Researcher: The target is regulatory protein RecX from Anaerolineae: MLQSKKRVADAIDYLQEQATLDAAYRRDDDIVHYEKIILVLKRMGYRRAVAYLKTEAAIWRAMKRKQEYDLYRVVLNMVLPPK

The starting antibody Fv, numbered sequentially along each chain, is: VH: QVQLPESGPRLVKPSETLSLTCSVSGEAPPTILYRYTWIRQHPGKGLEWIGNINNVGSTYYSPSLKTRLTISIDTSKNQFYLRLNSATAADTAVYYCARGPVYHGPSRPLGDAIDVWGQGTTVTVSS VL: DIVMTQSPLSLPVTPGEPASISCRSSQSLLNSYGNNKLDWYLQKPGQSPQLLIYLASNRFSGVPDRFSGSGSGTYFTLKISRVEAEDVGVYYCMQSIQQLPTFGQGTKVEIK

The predicted pose of the binder on its target:
């Protein structure tokens, strides 16, 4: 539980940095992905947030939206326990 | 039933800080991304976008105002704030607060139009 | 910044007649999902703005079907099929494709 809180905090920091570093040059839709995921990680409990991320990743993959799918995969790898 | 009353001083002296509060009178679902926006309208002129903040605290400011501008949010009070330092007569305007959900994702419409506007408050910057 | 240019800036109308307003952007408003990030607002006299059309062509809830939006990329049109007296006011387009949204100058519609 404490380790999952740290992994979630690290993921939020990563997403905030991504939104900040490229904000001036990115289209708004790209930055909205980071901000929505941050909201989910902050406002849902860990189990519900992980379920949301898995669901979104699966949908983006089915739509063949590789960039969006890869983002959700990166965040999942950060918040899930190591293998 | 969402309402966005603006409040704050109607008269501001030059060089002072223009400060406004927007009170959000309605529940926002906690997992919907919202943008809380300040927009102003100079006398007889069109709409000018000032800046926003979302419910994770990320801000974006109009480049022409950003050196003087601070927008903040207090989610526990359902309020967001505008501070514009070093006011001049050119800042005289009606100030609107506004809100819109950001619909983003494969199962939702992609849109972020502003669907709720406050009634506006007139701020005069005059000696 | 993306510049939004409206035409005409003043539009006197006779009730019952059609009206058309154009909005041109200095860059494409089409996102990678196929949506044009272009909205239309009406500010009636003495009122706050209100949303009419979002994503170029979708009527917002409660907006009469005499209002329609069209266009893609850099050129957009708002049409009123039969103007009513309550349609007077200033119409604004706004882009939200980038983090800095920008409004058109406004088109003042008034009864002739």
């Amino acid at each position: 539980m404490l380790q999952s809180k740290k992994r979630v905090a690290d993921a939020i920091d990563y997403l905030q940095e991504q939104a900040t570093l490229d904000a001036a040059y990115r289209r708004d839709d790209d930055i909205v992905h980071y901000e929505k995921i941050i909201l989910v990680l902050k406002r849902m409990g860990y189990r519900r947030a992980v379920a949301y991320l898995k669901t979104e990743a699966a949908i983006w993959r089915a739509m063949k939206r590789k960039q969006e799918y890869d983002l959700y995969r990166v965040v999942l790898n950060m918040v899930l326990p190591p293998k | 039933q969402v309402q966005l009353p603006e409040s704050g001083p109607r008269l501001v002296k030059p060089s002072e800080t223009l400060s406004l509060t927007c009170s959000v009178s309605g529940e926002a679902p906690p997992t919907i991304l919202y943008r809380y926006t300040w927009i102003r309208q100079h006398p007889g002129k069109g709409l000018e976008w000032i800046g926003n903040i979302n419910n994770v605290g990320s801000t974006y400011y109009s480049p022409s105002l950003k050196t003087r501008l601070t927008i903040s949010i207090d989610t526990s009070k359902n309020q967001f704030y505008l501070r514009l330092n070093s006011a001049t007569a050119a800042d005289t305007a009606v100030y609107y607060c506004a809100r819109g959900p950001v619909y983003h994702g494969p199962s939702r419409p992609l849109g972020d139009a502003i669907d709720v506007w406050g009634q506006g408050t007139t701020v005069t910057v005059s000696s | 910044d993306i510049v939004m240019t409206q035409s005409p800036l003043s539009l006197p109308v006779t009730p019952g007649e059609p009206a058309s307003i154009s909005c041109r952007s200095s860059q494409s408003l089409l996102n990678s999902y196929g949506n044009n990030k272009l909205d239309w607002y009406l500010q009636k006299p003495g009122q706050s703005p209100q949303l009419l059309i979002y994503l170029a062509s979708n009527r917002f809830s409660g907006v009469p079907d005499r209002f329609s939006g069209s266009g893609s990329g850099t050129y957009f049109t708002l049409k009123i099929s039969r103007v009513e007296a309550e349609d007077v006011g200033v119409y604004y387009c706004m882009q939200s494709i980038q983090q800095l949204p920008t409004f058109g100058q406004g088109t003042k519609v008034e009864i002739k």

All structures here, and all verdicts on whether binding rises, falls or holds, are computed rather than measured.

Does making heavy P30Y, V56L and P106V with light Q99Y hurt binding?

Modeller: Yes, it hurts predicted binding badly. Beforehand, the heavy Pro30 backbone hydrogen-bonds to target Arg43, heavy Val56 rests on target Glu35, Ile38 and Leu39, heavy Pro106 on target Ile59, Trp60 and Met63, and light Gln99 on target Ile31. The variant cannot be placed reliably, and no single swap can be blamed. The starting design stays.

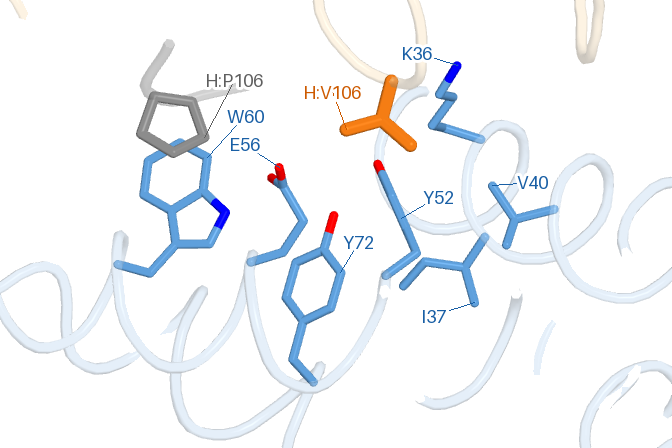
Heavy P106V overlaid on the earlier pose, with the old side chain gray, the new one orange and target residues, including Lys36, Glu56 and Trp60, blue. In every panel, a dashed line is a polar contact in that particular model; the discussion ignores those that don't recur across predictions.

Researcher: Is heavy H104P an upgrade over the starting design?

Modeller: No, it's a large predicted downgrade. Heavy His104, in CDR-H3, lies against target Asp29, Val32 and His33, and with proline no dependable complex emerges. Proline removes a polar ring and restricts the backbone, which this loop may not tolerate in its present surroundings.

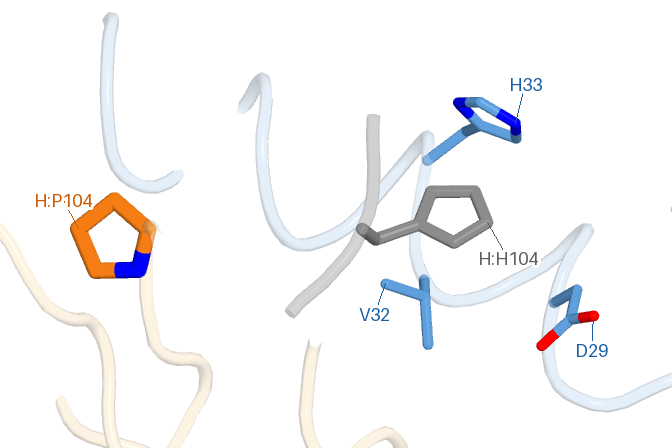
Heavy H104P overlaid on the earlier pose, beside target Asp29, Val32 and His33.

Researcher: What do heavy P30V, I32R, P106R and D112E do to the strength of the complex?

Modeller: They are predicted to weaken it greatly. The prolines that meet target Arg43 and the Trp60 patch are replaced again. Heavy Ile32 only grazes target Leu39, and heavy Asp112 sits near the similarly charged target Asp28. The new arrangement is too uncertain to show which swap matters.

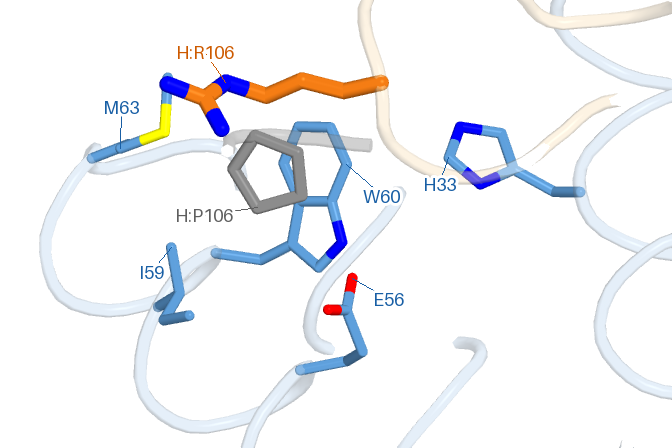
Heavy P106R overlaid on the earlier pose, near target Ile59, Trp60 and Met63.

Researcher: Does light P101R hurt binding?

Modeller: No, it helps predicted binding greatly, giving the best design so far. Light Pro101, in CDR-L3, has no lasting contact, whereas arginine forms a salt bridge with target Asp28. Heavy Arg35 also gains a bridge to target Glu35, though packing on target Met44 and Val32 is reduced. Pairing a long, positive side chain with that aspartate probably drives the gain.

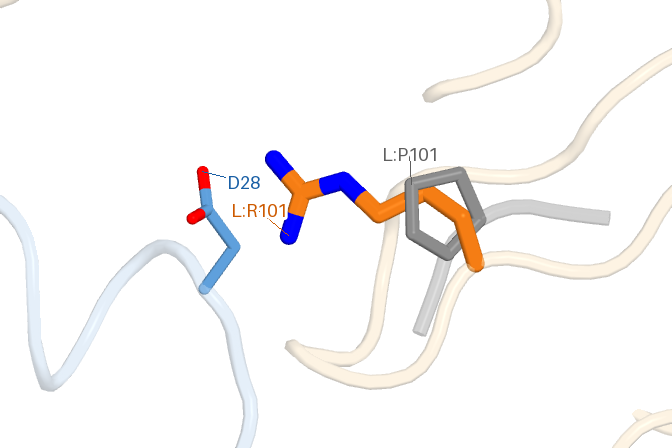
Light P101R with target Asp28.

Researcher: With that arginine kept, is light I97T an upgrade?

Modeller: No, it's a predicted downgrade. Both residues make a backbone hydrogen bond with target Asp28, but only isoleucine leans on target Arg27. An arginine's long stem offers nonpolar surface, which the smaller, more polar threonine may cover poorly. Some packing on target Ala24 disappears too.

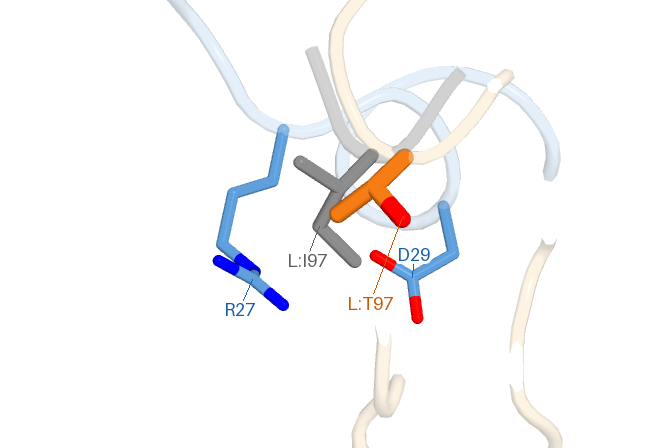
Light I97T with target Arg27 and Asp29.

Researcher: What does heavy T31Y do to the strength of the complex?

Modeller: Nothing notable in the prediction, so threonine stays. The backbone hydrogen bond to target Lys36 persists, and the tyrosine adds packing against target Arg43 and Met44. The contacts don't explain why that extra surface earns nothing.

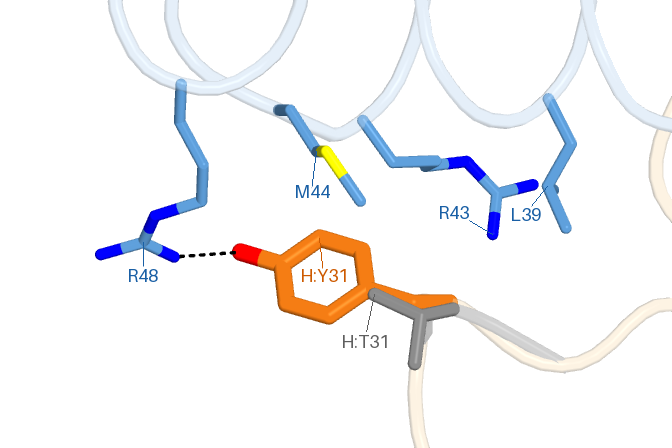
Heavy T31Y with target Leu39, Arg43, Met44 and Arg48.

Researcher: Does heavy S58I hurt binding?

Modeller: No, it's predicted to help, and it is carried forward. Heavy Ser58, in CDR-H2, hardly reaches target Glu35, while isoleucine settles against Ala19 on a target helix. A larger nonpolar side chain plausibly fills space that serine leaves open. Meanwhile, a hydrogen bond to target Asp29 passes from light Asn31 to light Ser32.

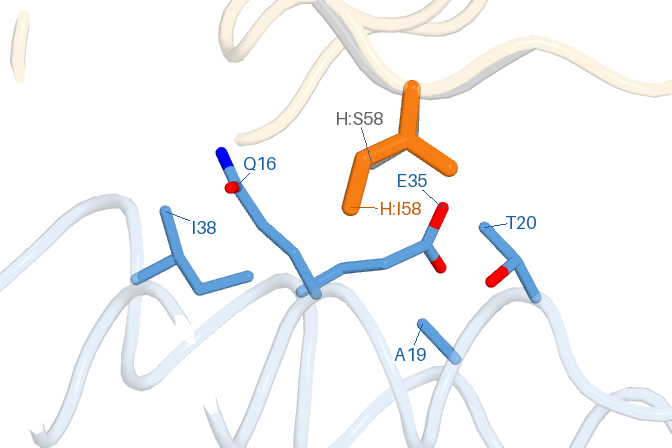
Heavy S58I with target Gln16, Ala19 and Glu35.

Researcher: Is heavy N54K with light N31R, S32Q and Q99N an upgrade over the best design so far?

Modeller: No, it's a severe predicted downgrade. The original residues serve a largely acidic surface: heavy Asn54 hydrogen-bonds to target Glu35, light Asn31 touches target Asp29, light Ser32 bonds to target Asp29 and Arg65, and light Gln99 to target Asp28. Positive charges might seem suitable, but the variant has no trustworthy pose. Changing several side-chain lengths at once may disrupt this network.

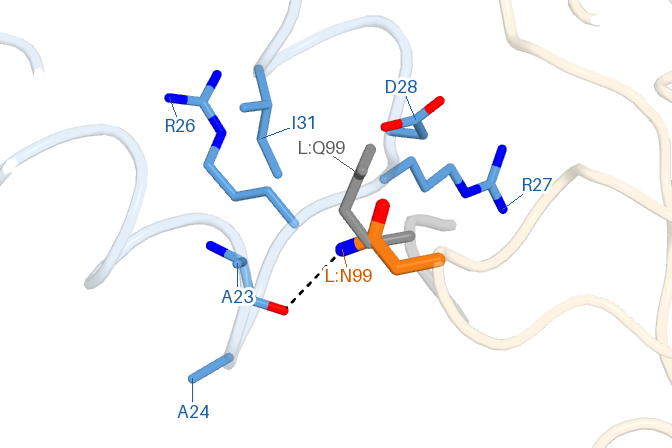
Light Q99N with target Ala24, Arg26, Asp28 and Ile31.

Researcher: What does light N31Y do to the strength of the complex?

Modeller: It weakens the modelled complex sharply. Light Asn31, in CDR-L1, sits against target Asp29. Tyrosine touches target Asp28 as well, but nearby light Tyr33 loses its own contact with target Asp29. A bulky ring probably crowds an acidic spot better suited to a small polar residue.

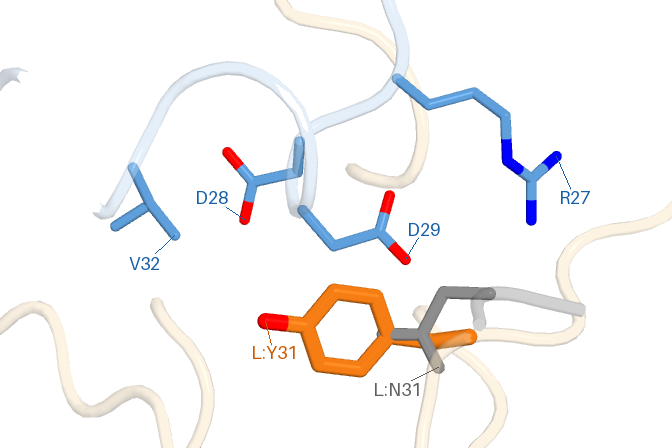
Light N31Y with target Arg27, Asp28, Asp29 and Val32.

Researcher: Do heavy V56E and Y60A with light Q98T and L100V hurt binding?

Modeller: Yes, predicted binding suffers greatly. Heavy Glu56 keeps valine's contacts with target Ile38 and Leu39 and adds salt bridges to target Lys42 and Arg43, while light Thr98 still meets target Tyr25. However, heavy Ala60 gives up tyrosine's hydrogen bond to target Ala19 and its packing on target Ala23 and Ile31. Light Val100 loses leucine's hold on target Ala24 and Tyr25. These losses may outweigh the new bridges, though the step isolates none of them.

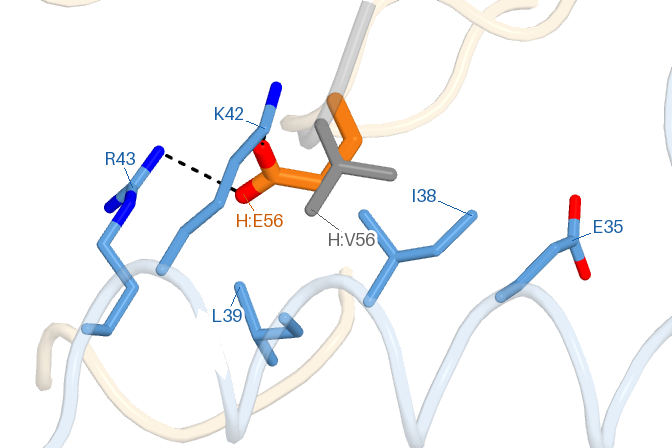
Heavy V56E with target Ile38, Leu39, Lys42 and Arg43.

Researcher: Is heavy Y60F an upgrade?

Modeller: No, it's a predicted sideways move, and tyrosine stays. Phenylalanine lacks the hydroxyl that bonds to the target Ala19 backbone, but still covers target Ala23 and Ile31. That suggests the ring matters more than the hydrogen bond.

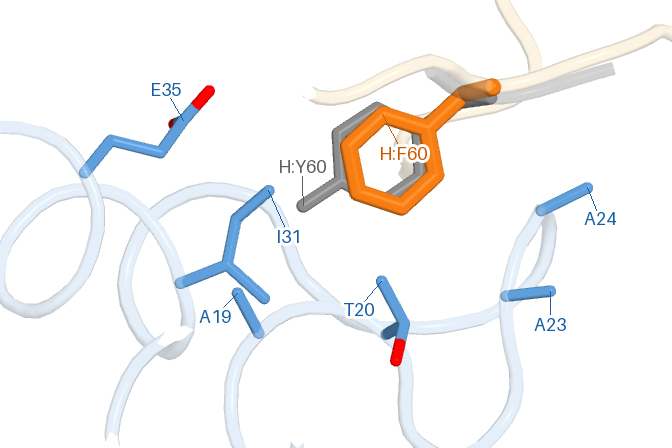
Heavy Y60F with target Ala19, Ala23 and Ile31.

Researcher: What does light Q99A do to the strength of the complex?

Modeller: It's predicted to strengthen it, and joins the best design so far. Alanine drops glutamine's hydrogen bond to target Asp28 and its contacts with target Ala23 and Ile31, while keeping the packing on target Ala24 and the backbone bond with target Arg26. Elsewhere, heavy Val102 regains target Val32, and light Asn31 takes back the bond to target Asp29. A small side chain may let the loops seat better.

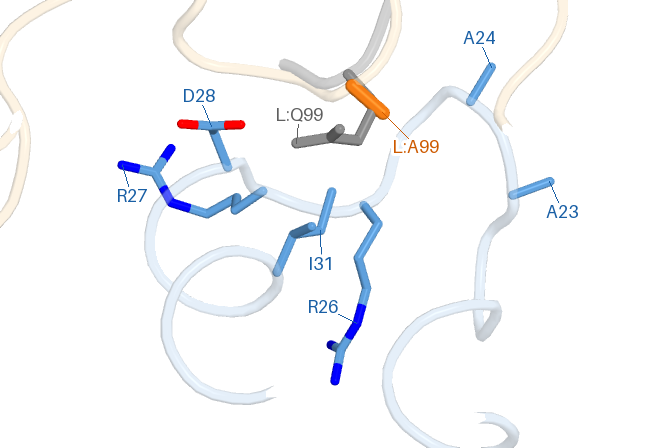
Light Q99A with target Ala24, Arg26, Asp28 and Ile31.

Researcher: Does heavy Y103G hurt binding?

Modeller: Yes, it hurts computed binding. Either residue only brushes target Val32, so direct contacts don't explain it. Glycine may make CDR-H3 too flexible, and a backbone hydrogen bond from heavy Asn55 to target Arg43 is also lost.

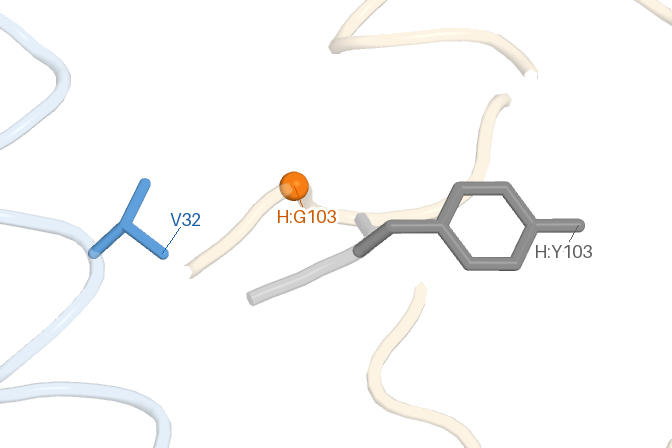
Heavy Y103G with target Val32.

Researcher: Are heavy T31Y, N54S, V102A and H104P together an upgrade?

Modeller: Yes, they're a predicted upgrade, and all are kept. Heavy Tyr31 adds packing on target Arg43 and Met44, heavy Ser54 preserves the hydrogen bond to target Glu35, and heavy Ala102 still meets target Val32. Heavy Pro104 loses histidine's hydrogen bond to target His33 but stays against target Val32, His33 and Lys36. Heavy Arg108 gains a salt bridge with target Asp29.

No swap can take the credit alone. Since H104P by itself is so damaging in the starting design, its effect seems to depend on the surrounding sequence.

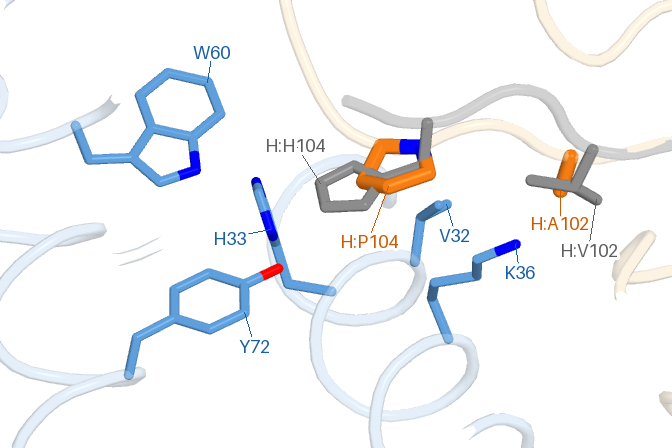
Heavy H104P and V102A with target Val32, His33 and Lys36.

Researcher: What does heavy D112H do to the strength of the complex?

Modeller: It weakens it, by the prediction. Histidine removes the negative charge near target Asp28 and touches target Val32, which looks attractive. But heavy Tyr31 loses its contacts with target Lys36, Arg43 and Met44, so the local relief may come at the cost of shifting another loop.

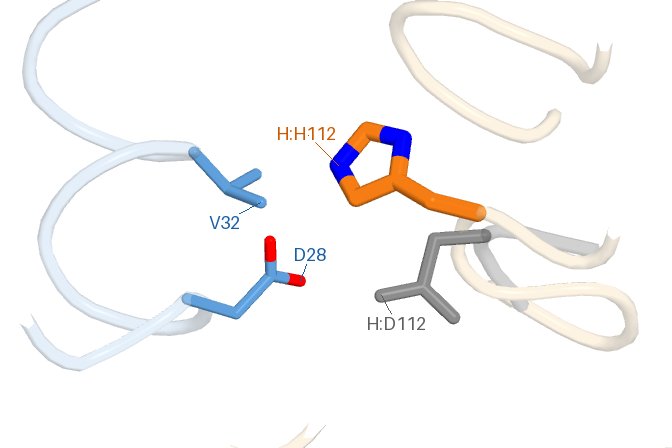
Heavy D112H with target Asp28 and Val32.

Researcher: Do heavy P104E and D112N with light N35Q and A99Q hurt binding?

Modeller: Yes, binding is expected to fall. Heavy Glu104 only skims target Lys36, giving up proline's packing there and on target Val32 and His33. Heavy Asn112 and light Gln99 each gain a hydrogen bond to target Asp28, while light position 35 has no stable contact either way. The lost packing and the return of light Gln99 are plausible causes, but cannot be separated here.

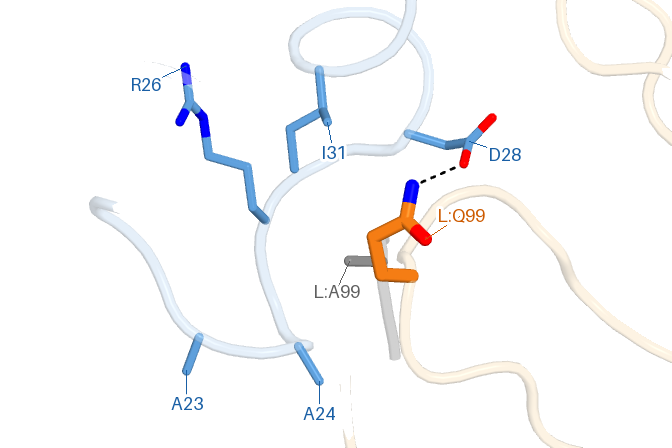
Light A99Q with target Ala24, Arg26, Asp28 and Ile31.

Researcher: Is heavy Y31L an upgrade over the best design so far?

Modeller: No, it's a predicted downgrade. Leucine keeps neither the backbone bond to target Lys36 nor the packing on target Arg43 and Met44, and the bridge from heavy Arg108 to target Asp29 also goes. Threonine and tyrosine can both support that backbone bond, so loop placement may matter more here than nonpolar bulk.

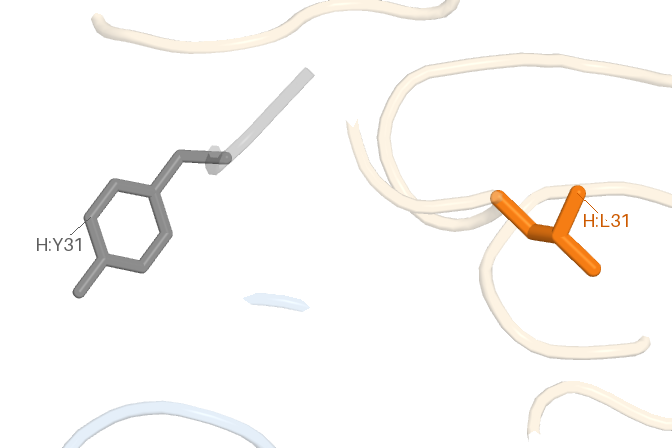
Heavy Y31L with the old binder overlaid on the new pose and no target residue close enough to draw.

Researcher: Which design is best overall, and what does this target want from a binder?

Modeller: The best carries heavy T31Y, N54S, S58I, V102A and H104P with light Q99A and P101R, and is predicted to bind far better than the start. Its sequence is: VH: QVQLPESGPRLVKPSETLSLTCSVSGEAPPYILYRYTWIRQHPGKGLEWIGNISNVGITYYSPSLKTRLTISIDTSKNQFYLRLNSATAADTAVYYCARGPAYPGPSRPLGDAIDVWGQGTTVTVSS VL: DIVMTQSPLSLPVTPGEPASISCRSSQSLLNSYGNNKLDWYLQKPGQSPQLLIYLASNRFSGVPDRFSGSGSGTYFTLKISRVEAEDVGVYYCMQSIQALRTFGQGTKVEIK

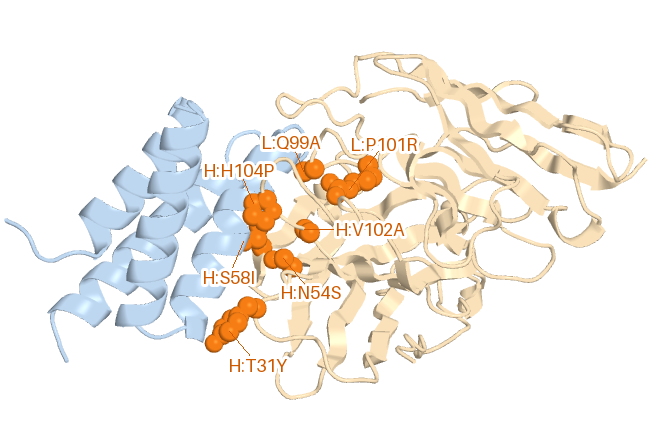
The whole final complex, with the target pale blue, the binder pale orange and side chains that differ from the start as orange spheres.

The predictions favor well-placed positive charges around target Asp28, Asp29 and Glu35. Light Arg101 is the clearest case, joined by light Lys37 and heavy Arg35 and Arg108. Small polar residues, light Asn31 and heavy Ser54, supply hydrogen bonds there.

Around those charges, they favor nonpolar packing: heavy Ile58 on target Ala19, an aromatic ring at heavy 60 on target Ala23 and Ile31, and light Ile97 on target Arg27. The modelled interface also retains heavy Val56 on target Ile38 and Leu39, with heavy Pro106 and light Tyr33 at target Trp60. Alanine suits light 99, where CDR-L3 pairs with the backbone of target Ala24 and Arg26.

They disfavor a bulky ring at light 31, threonine at light 97, glycine at heavy 103, histidine at heavy 112 and leucine at heavy 31. Proline at heavy 104 appears acceptable only in a suitable context. An added contact or a relieved repulsion is worth judging by what happens across the whole predicted interface.